Our starting design was an 85-residue helical minibinder, modelled with its first and third helices lying against ribonuclease P protein component 1. The structures here were all computed, and every effect on binding is a prediction, not a measurement.

The target's sequence: MNASLQLHTGEFMGETLEVVRSSNRCNLGIRGIVVMETRNTFVLRNNRKYVIQKKGTDFKIKGKNGNFQVLRGDLIALRPENRIKEIRRIEKMLGGRKQ

The starting binder's sequence: SQSEDAYELEDKLIALVKKLKKAIENNDLDKVKEIKKEVKEARKKLKSINVPDDDRHLLQEMLEYLERMIKEFEKEWEKEHGEHQ

Folding the sequences together gives this model.
Amino acid sequence: MNASLQLHTGEFMGETLEVVRSSNRCNLGIRGIVVMETRNTFVLRNNRKYVIQKKGTDFKIKGKNGNFQVLRGDLIALRPENRIKEIRRIEKMLGGRKQ
Amino acid sequence: SQSEDAYELEDKLIALVKKLKKAIENNDLDKVKEIKKEVKEARKKLKSINVPDDDRHLLQEMLEYLERMIKEFEKEWEKEHGEHQ
């Protein structure tokens, strides 16, 4: 829970993402480094650059401990204008129960 | 060529993003200051090269990210260490 919240509220520039679920089948398996992030997209770069919509897309990302986690594109594109407010919303959507 | 100039700067900025994230993770002010100088040089280079609009926008976004992260690091550093001087 803490690791997933930290992931979904983080900055993704320079991170390697791989598309593992997509409403656009052509995007499945695209893997690259995030070189740009807008409200609605990532630009992933490997040999070429791909513009990938966040909504309808899940990404695999490697955590600091070497474990892979799933970054849910729907959660990070809901309120792009208010990223600070989106941080608190993401916490609630991930089920961040206080222990 | 304009495409090669954009590609070279993009590669430099990707490397700077990775170096900066590591420097911040290590709480390394000296390294962040070095990177800050490189970012200033990269912004000057962007102003001097002729690149397609889409490439310019991407490079600008990468620079803005780097500048924001450096500013946040320096702000946090001053908060933690400014009273020791």
């Amino acid at each position: 829970m803490n690791a997933s919240l930290q992931l979904h509220t983080g900055e993704f520039m320079g991170e390697t993402l791989e598309v593992v679920r997509s409403s656009n089948r052509c995007n499945l398996g695209i893997r690259g480094i995030v070189v740009m992030e807008t409200r609605n997209t990532f630009v992933l770069r490997n040999n070429r650059k791909y513009v990938i919509q966040k909504k309808g897309t899940d990404f695999k990302i490697k955590g600091k401990n070497g474990n892979f986690q799933v970054l849910r594109g729907d959660l990070i594109a809901l309120r792009p204008e208010n990223r600070i407010k989106e941080i608190r919303r993401i916490e609630k959507m991930l089920g961040g129960r206080k222990q | 060529s304009q495409s090669e100039d954009a590609y070279e700067l993009e590669d430099k900025l990707i490397a700077l993003v990775k170096k900066l994230k590591k420097a911040i993770e290590n709480n390394d002010l000296d390294k962040v200051k070095e990177i800050k100088k490189e970012v200033k040089e990269a912004r000057k280079k962007l102003k001097s090269i002729n690149v397609p609009d889409d490439d310019r926008h991407l490079l600008q976004e990468m620079l803005e990210y780097l500048e924001r992260m450096i500013k946040e690091f320096e702000k946090e550093w001053e908060k933690e260490h400014g009273e020791h001087q």

In the middle of the interface, the binder's Ile14, Val17, Leu58 and Met62 covered a greasy patch formed by the target's Met13 and Val35. At one end, binder Glu10 and Asp11 paired with the target's Arg45. At the other, binder Lys21 and Arg68 paired with the target's Glu15 and Glu11, respectively.

We begin in helix 3, with Y65W. Its predicted affinity, set against the starting design, came out far ahead. Tyrosine had rested on the target's Glu11 and Met13. Tryptophan kept those contacts and added a hydrogen bond to Glu11, although binder Arg68 lost its salt bridge there. The broader ring, with its NH donor, probably suited a spot where a greasy side chain adjoins an acidic one. This became the baseline, the best design so far, on which further substitutions were made.

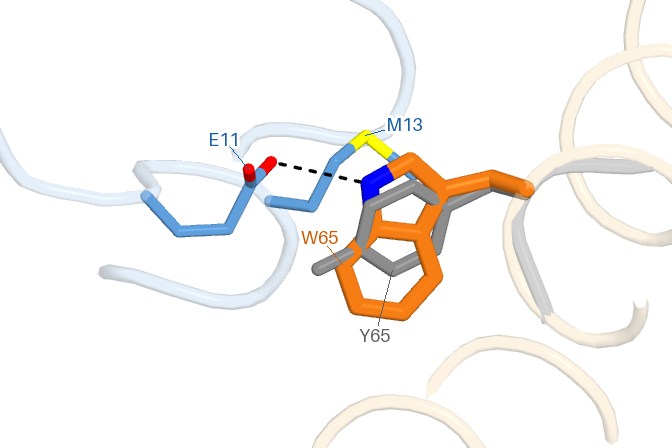
Y65W beside target Glu11 and Met13, with the old binder laid onto the new pose, the old side chain in gray, the new in orange and target residues in blue. The close-ups each come from a single predicted structure, whose polar contacts are dashed; a bond that most other predictions lack is treated as absent in the text.

Next came E80L, and predicted affinity stayed about the same. Neither glutamate nor leucine, near the end of helix 3, made lasting contact with the target, so the baseline stood.

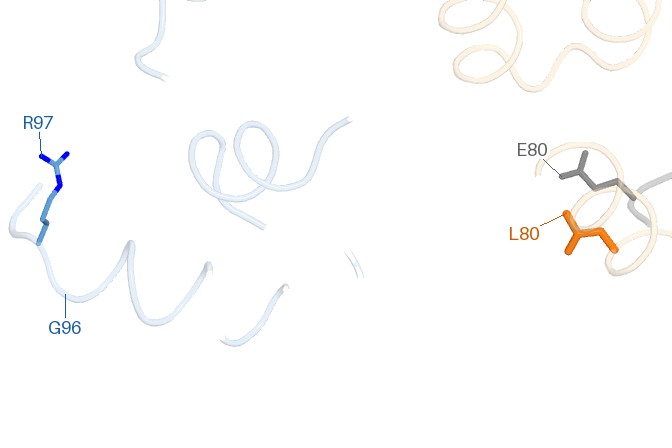
E80L, with target Gly96 and Arg97.

Against the baseline, D11E, I14T, K21R and D55L together were predicted to make a far poorer binder. The pose shifted. Binder Glu11 only grazed the target's Arg45, where aspartate had formed a salt bridge, and binder Tyr7 lost hold of that arginine too. Thr14 brought a polar group onto the target's Ile33 and Val35, while Arg21 kept lysine's backbone hydrogen bonds and its salt bridge to target Glu15. Position 55 still just brushed target Lys49. No single substitution could be blamed, and none was kept.

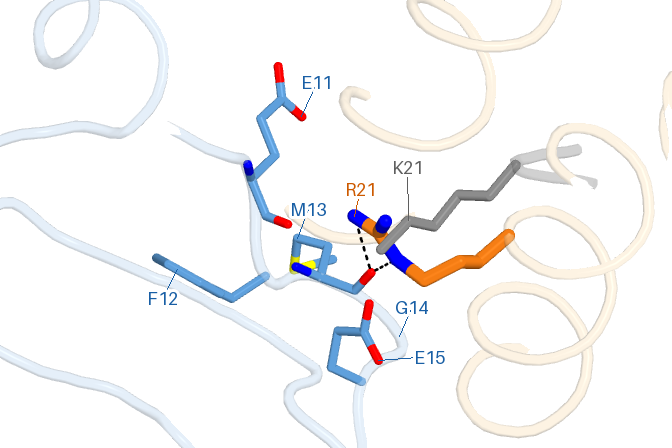
K21R, with the target's Glu11 through Glu15.

Then K18Q, which honestly looked like a wash in the predictions. Lysine in helix 1 had only skimmed the target's Gly14 and Ile33. Glutamine settled against Gly14 and hydrogen-bonded to its backbone, but that brought no clear gain, and we stayed with lysine.

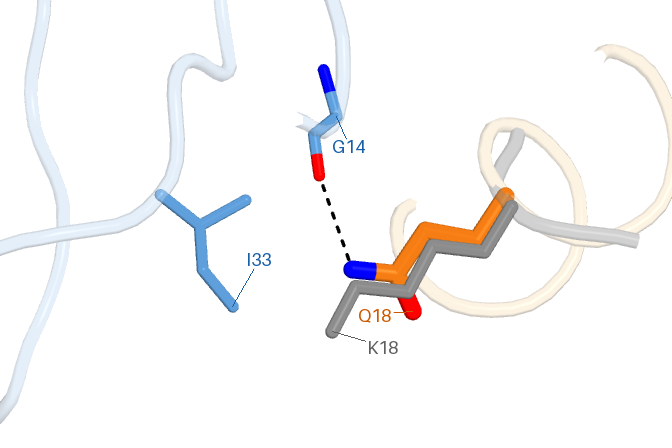
K18Q, with target Gly14 and Ile33.

For E10K, V17T, E72I and K79M together, the computation gave far weaker binding. The complex could not be placed reliably, so there were no new contacts to read. Binder Glu10 had bridged the target's Arg45 and Lys49, and a lysine there would plausibly be repelled. Threonine also made the contact with target Met13 less greasy, whereas positions 72 and 79 had been clear of the interface. Charge reversal was my main suspect, though it was not isolated. The set was dropped.

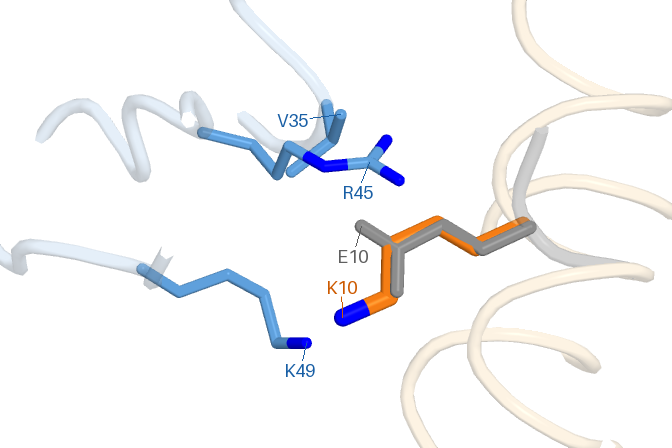
E10K laid onto the earlier design's pose, with target Val35, Arg45 and Lys49.

The predicted affinity of Y7R, early in helix 1, came out ahead of the baseline. Tyrosine had leaned on the target's Arg45 and hydrogen-bonded to it. Arginine still lay along Arg45, despite their like charges, and reached the backbone of target Asn46 with a hydrogen bond. Arginines can stack against each other, and the new bond may have outweighed the repulsion. Y7R joined Y65W in the baseline.

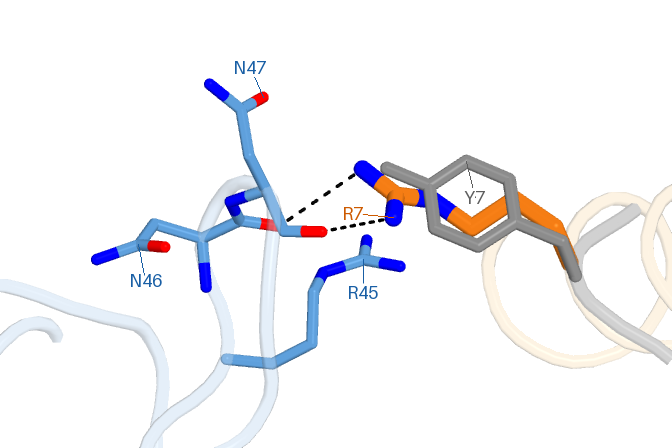
Y7R, with target Arg45, Asn46 and Asn47.

With S3E, predicted affinity hardly moved. This position at the binder's tip had no stable partner on the target as either serine or glutamate, and serine remained.

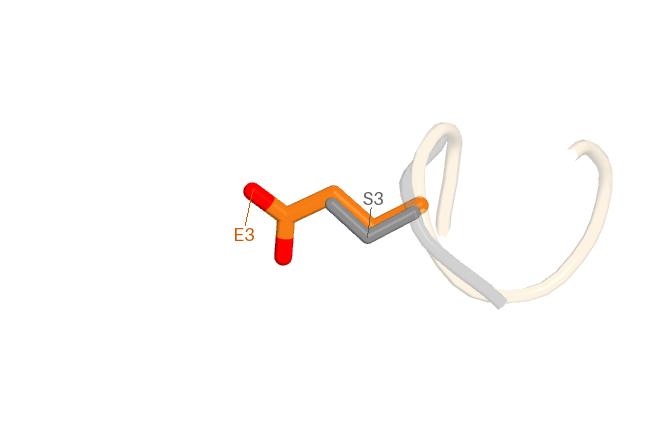
S3E, with no target residue close enough to draw.

E61K was predicted to leave binding essentially unchanged. Lysine in helix 3 rested on the target's Met36 just as glutamate had, and binder Met69 picked up contact with target Glu11. Charge seemed to matter little at position 61, and the baseline held.

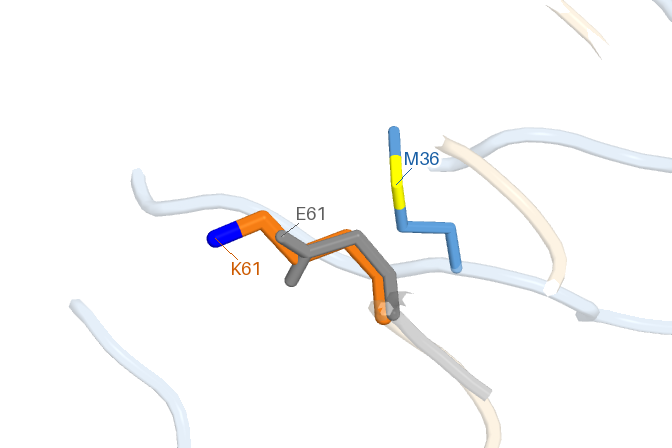
E61K, with target Met36.

At the same position, E61N also looked, by prediction, like a draw. The shorter, neutral asparagine still touched target Met36. Elsewhere, binder Arg68 regained its salt bridge to target Glu11, among other small rearrangements, without any net benefit. It was not adopted here.

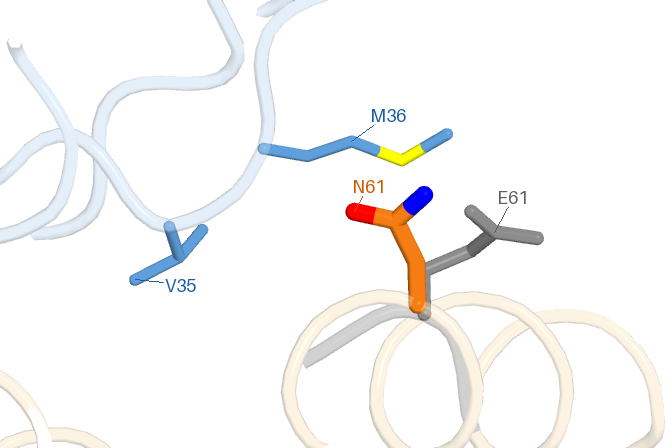
E61N, with target Val35 and Met36.

Combining E10Q, K18D, E25V and L58M gave weaker computed binding. Binder Gln10 hydrogen-bonded to target Arg45 but gave up the salt bridges to Arg45 and Lys49. Val25 lost the pairing with target Lys64, and Asp18 found no partner. Met58 kept leucine's contacts and extended to target Val43, while binder Arg7 let go of the target's Asn46 backbone. The lost polar contacts might explain the decline, but I could not apportion it. We kept the baseline.

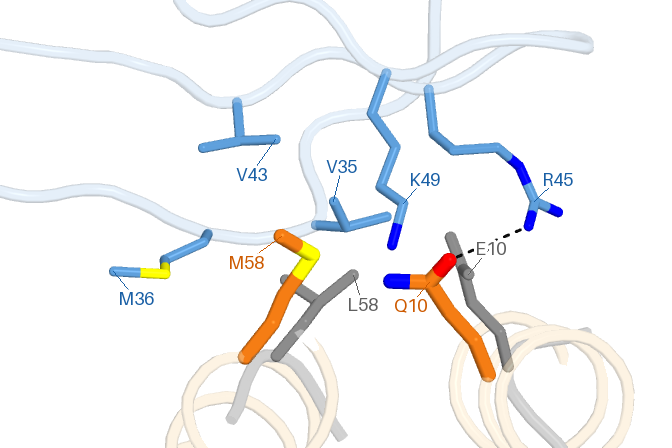
L58M and E10Q, with target Val35, Met36, Val43, Arg45 and Lys49.

Set against the baseline, the predicted affinity of K21Y came out far behind. Binder Lys21 in helix 1 had hydrogen-bonded to the backbone of the target's Glu11 and Met13 while forming a salt bridge with Glu15. Tyrosine retained only the bond to Met13. A neutral ring apparently could not replace a flexible, charged donor at this loop, so lysine stayed.

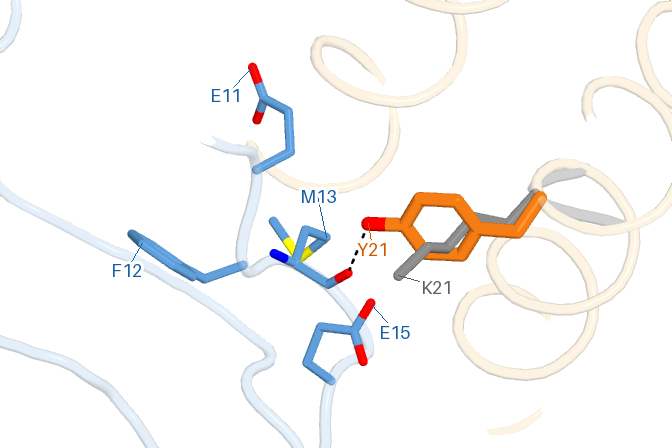
K21Y, the old binder laid onto the new pose, with target Glu11, Phe12, Met13 and Glu15.

With K21I, predicted affinity went down sharply. Isoleucine has neither a charge nor a side-chain donor, and in place of lysine's polar network it made only glancing contact with target Met13. That again suggested the network mattered, and the baseline was untouched.

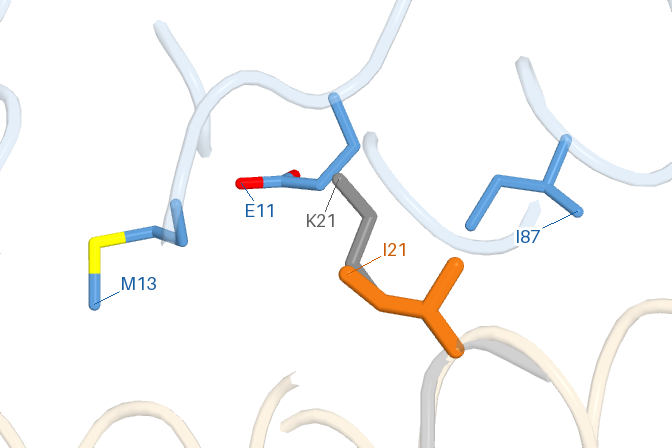
K21I, the old binder laid onto the new pose, with target Glu11, Met13 and Ile87.

L58F was predicted to make a poorer binder than the baseline. Leucine in helix 3 had nestled against the target's Val35, Met36 and Lys49. Phenylalanine reached Val43 but came off Val35. Methionine had also reached Val43 in a design that fell behind, so I inferred that leucine's compact shape fitted better than these longer side chains. Leucine stayed.

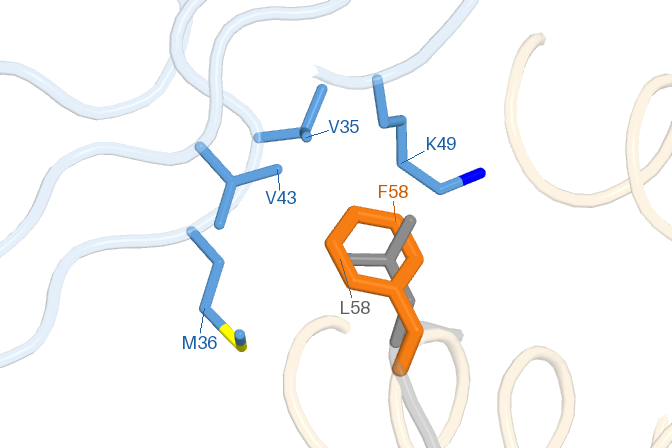
L58F, with target Val35, Met36, Val43 and Lys49.

Frankly, K33R looked like no change in the predictions. It sat in helix 2, where neither lysine nor arginine engaged the target, and it was not carried forward.

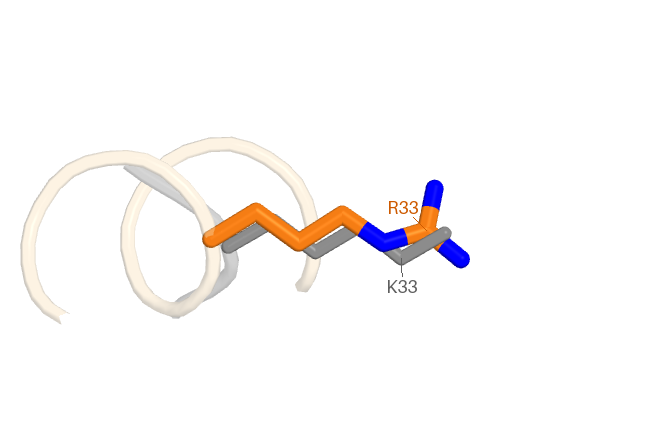
K33R, with no target residue near enough to draw.

For V17I, K18R, E61N and M69Y together, the computation gave tighter binding. Binder Arg18 hydrogen-bonded to the target's Gly14 backbone and to Thr16, where lysine had hardly reached the surface. Tyr69 lay against target Glu11 and hydrogen-bonded to it, whereas methionine had made no consistent contact. Ile17 stayed on target Met13, and Asn61 on Met36. Meanwhile, salt bridges from binder Glu10 to target Lys49 and from binder Asp11 to target Arg45 disappeared. E61N had been neutral alone, so the gain probably came from among the other substitutions. All four entered the baseline.

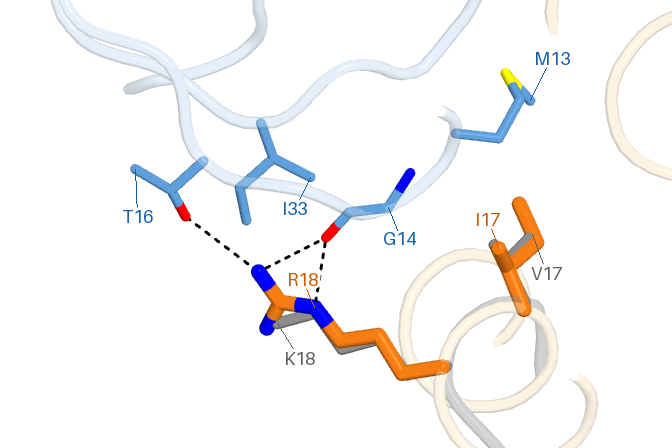
K18R and V17I, with target Met13, Gly14, Thr16 and Ile33.

The predicted affinity of a design with E10Q, I14V, K21N and Y69K came out behind that baseline. Binder Gln10 traded the salt bridge with target Arg45 for a hydrogen bond, and the smaller Val14 lost target Val35. Asn21 held only the target's Met13 backbone. Lys69 formed a salt bridge with target Glu11, but tyrosine's packing there was gone. The loss at position 21 echoed the earlier single substitutions, though any of these could have contributed. None was kept.

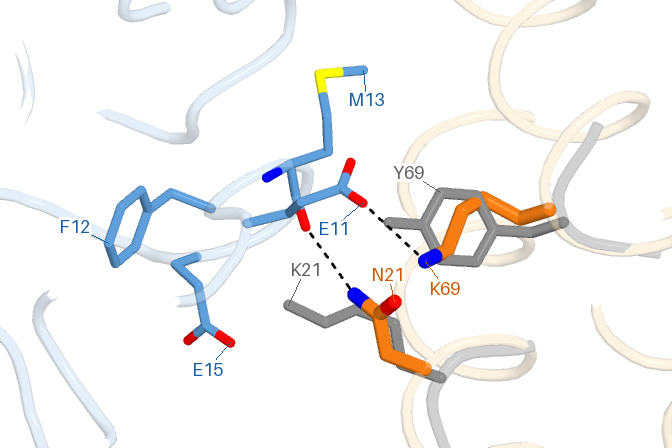
K21N and Y69K, with target Glu11, Phe12, Met13 and Glu15.

With E25D, predicted affinity stayed about level. The shorter aspartate in helix 1 lost glutamate's salt bridge to target Lys64, which suggested that this peripheral pair contributed little. The baseline stood.

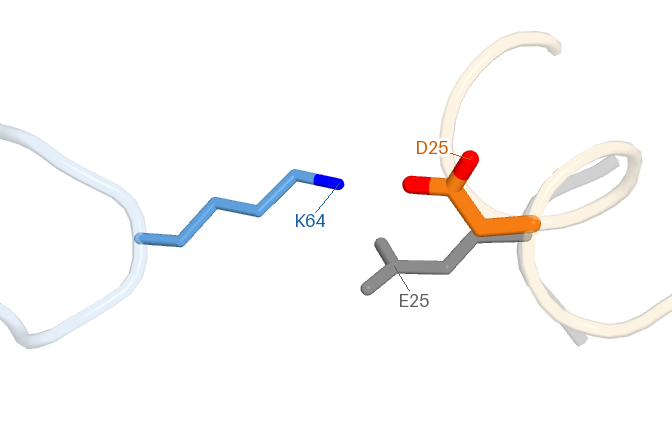
E25D, with target Lys64.

The best design overall thus carried Y7R, V17I, K18R, E61N, Y65W and M69Y. It had a confidently modelled interface and was predicted to bind far better than the start.

Its sequence: SQSEDARELEDKLIALIRKLKKAIENNDLDKVKEIKKEVKEARKKLKSINVPDDDRHLLQNMLEWLERYIKEFEKEWEKEHGEHQ

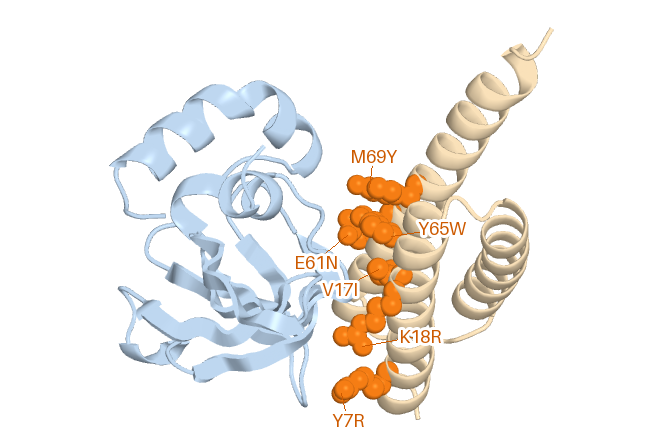
The whole final complex, with the target in pale blue, the binder in pale orange and side chains that differ from the start as orange spheres.

So what did this target want? The predictions favored a greasy center, with binder positions 14, 17, 58 and 62 covering the target's Met13, Ile33, Val35 and Met36, and leucine preferred over phenylalanine at 58. At the target's loop from Glu11 to Met13, the clearest preferences were for binder Trp65, a broad ring that could donate a hydrogen bond, and Lys21, a long, positive donor that also reached target Glu15. Binder Arg7 was favored for its reach to the target's Asn46 backbone. Arg18, Tyr69 and an acidic residue at 10 facing target Arg45 had support only from combined substitutions.

The predictions argued against uncharged replacements at binder position 21 and, less firmly, against removing the negative charge at 10 or shrinking the side chain at 14. Position 61 tolerated acidic, basic and neutral residues, and the substitutions tried away from the interface offered no predicted benefit.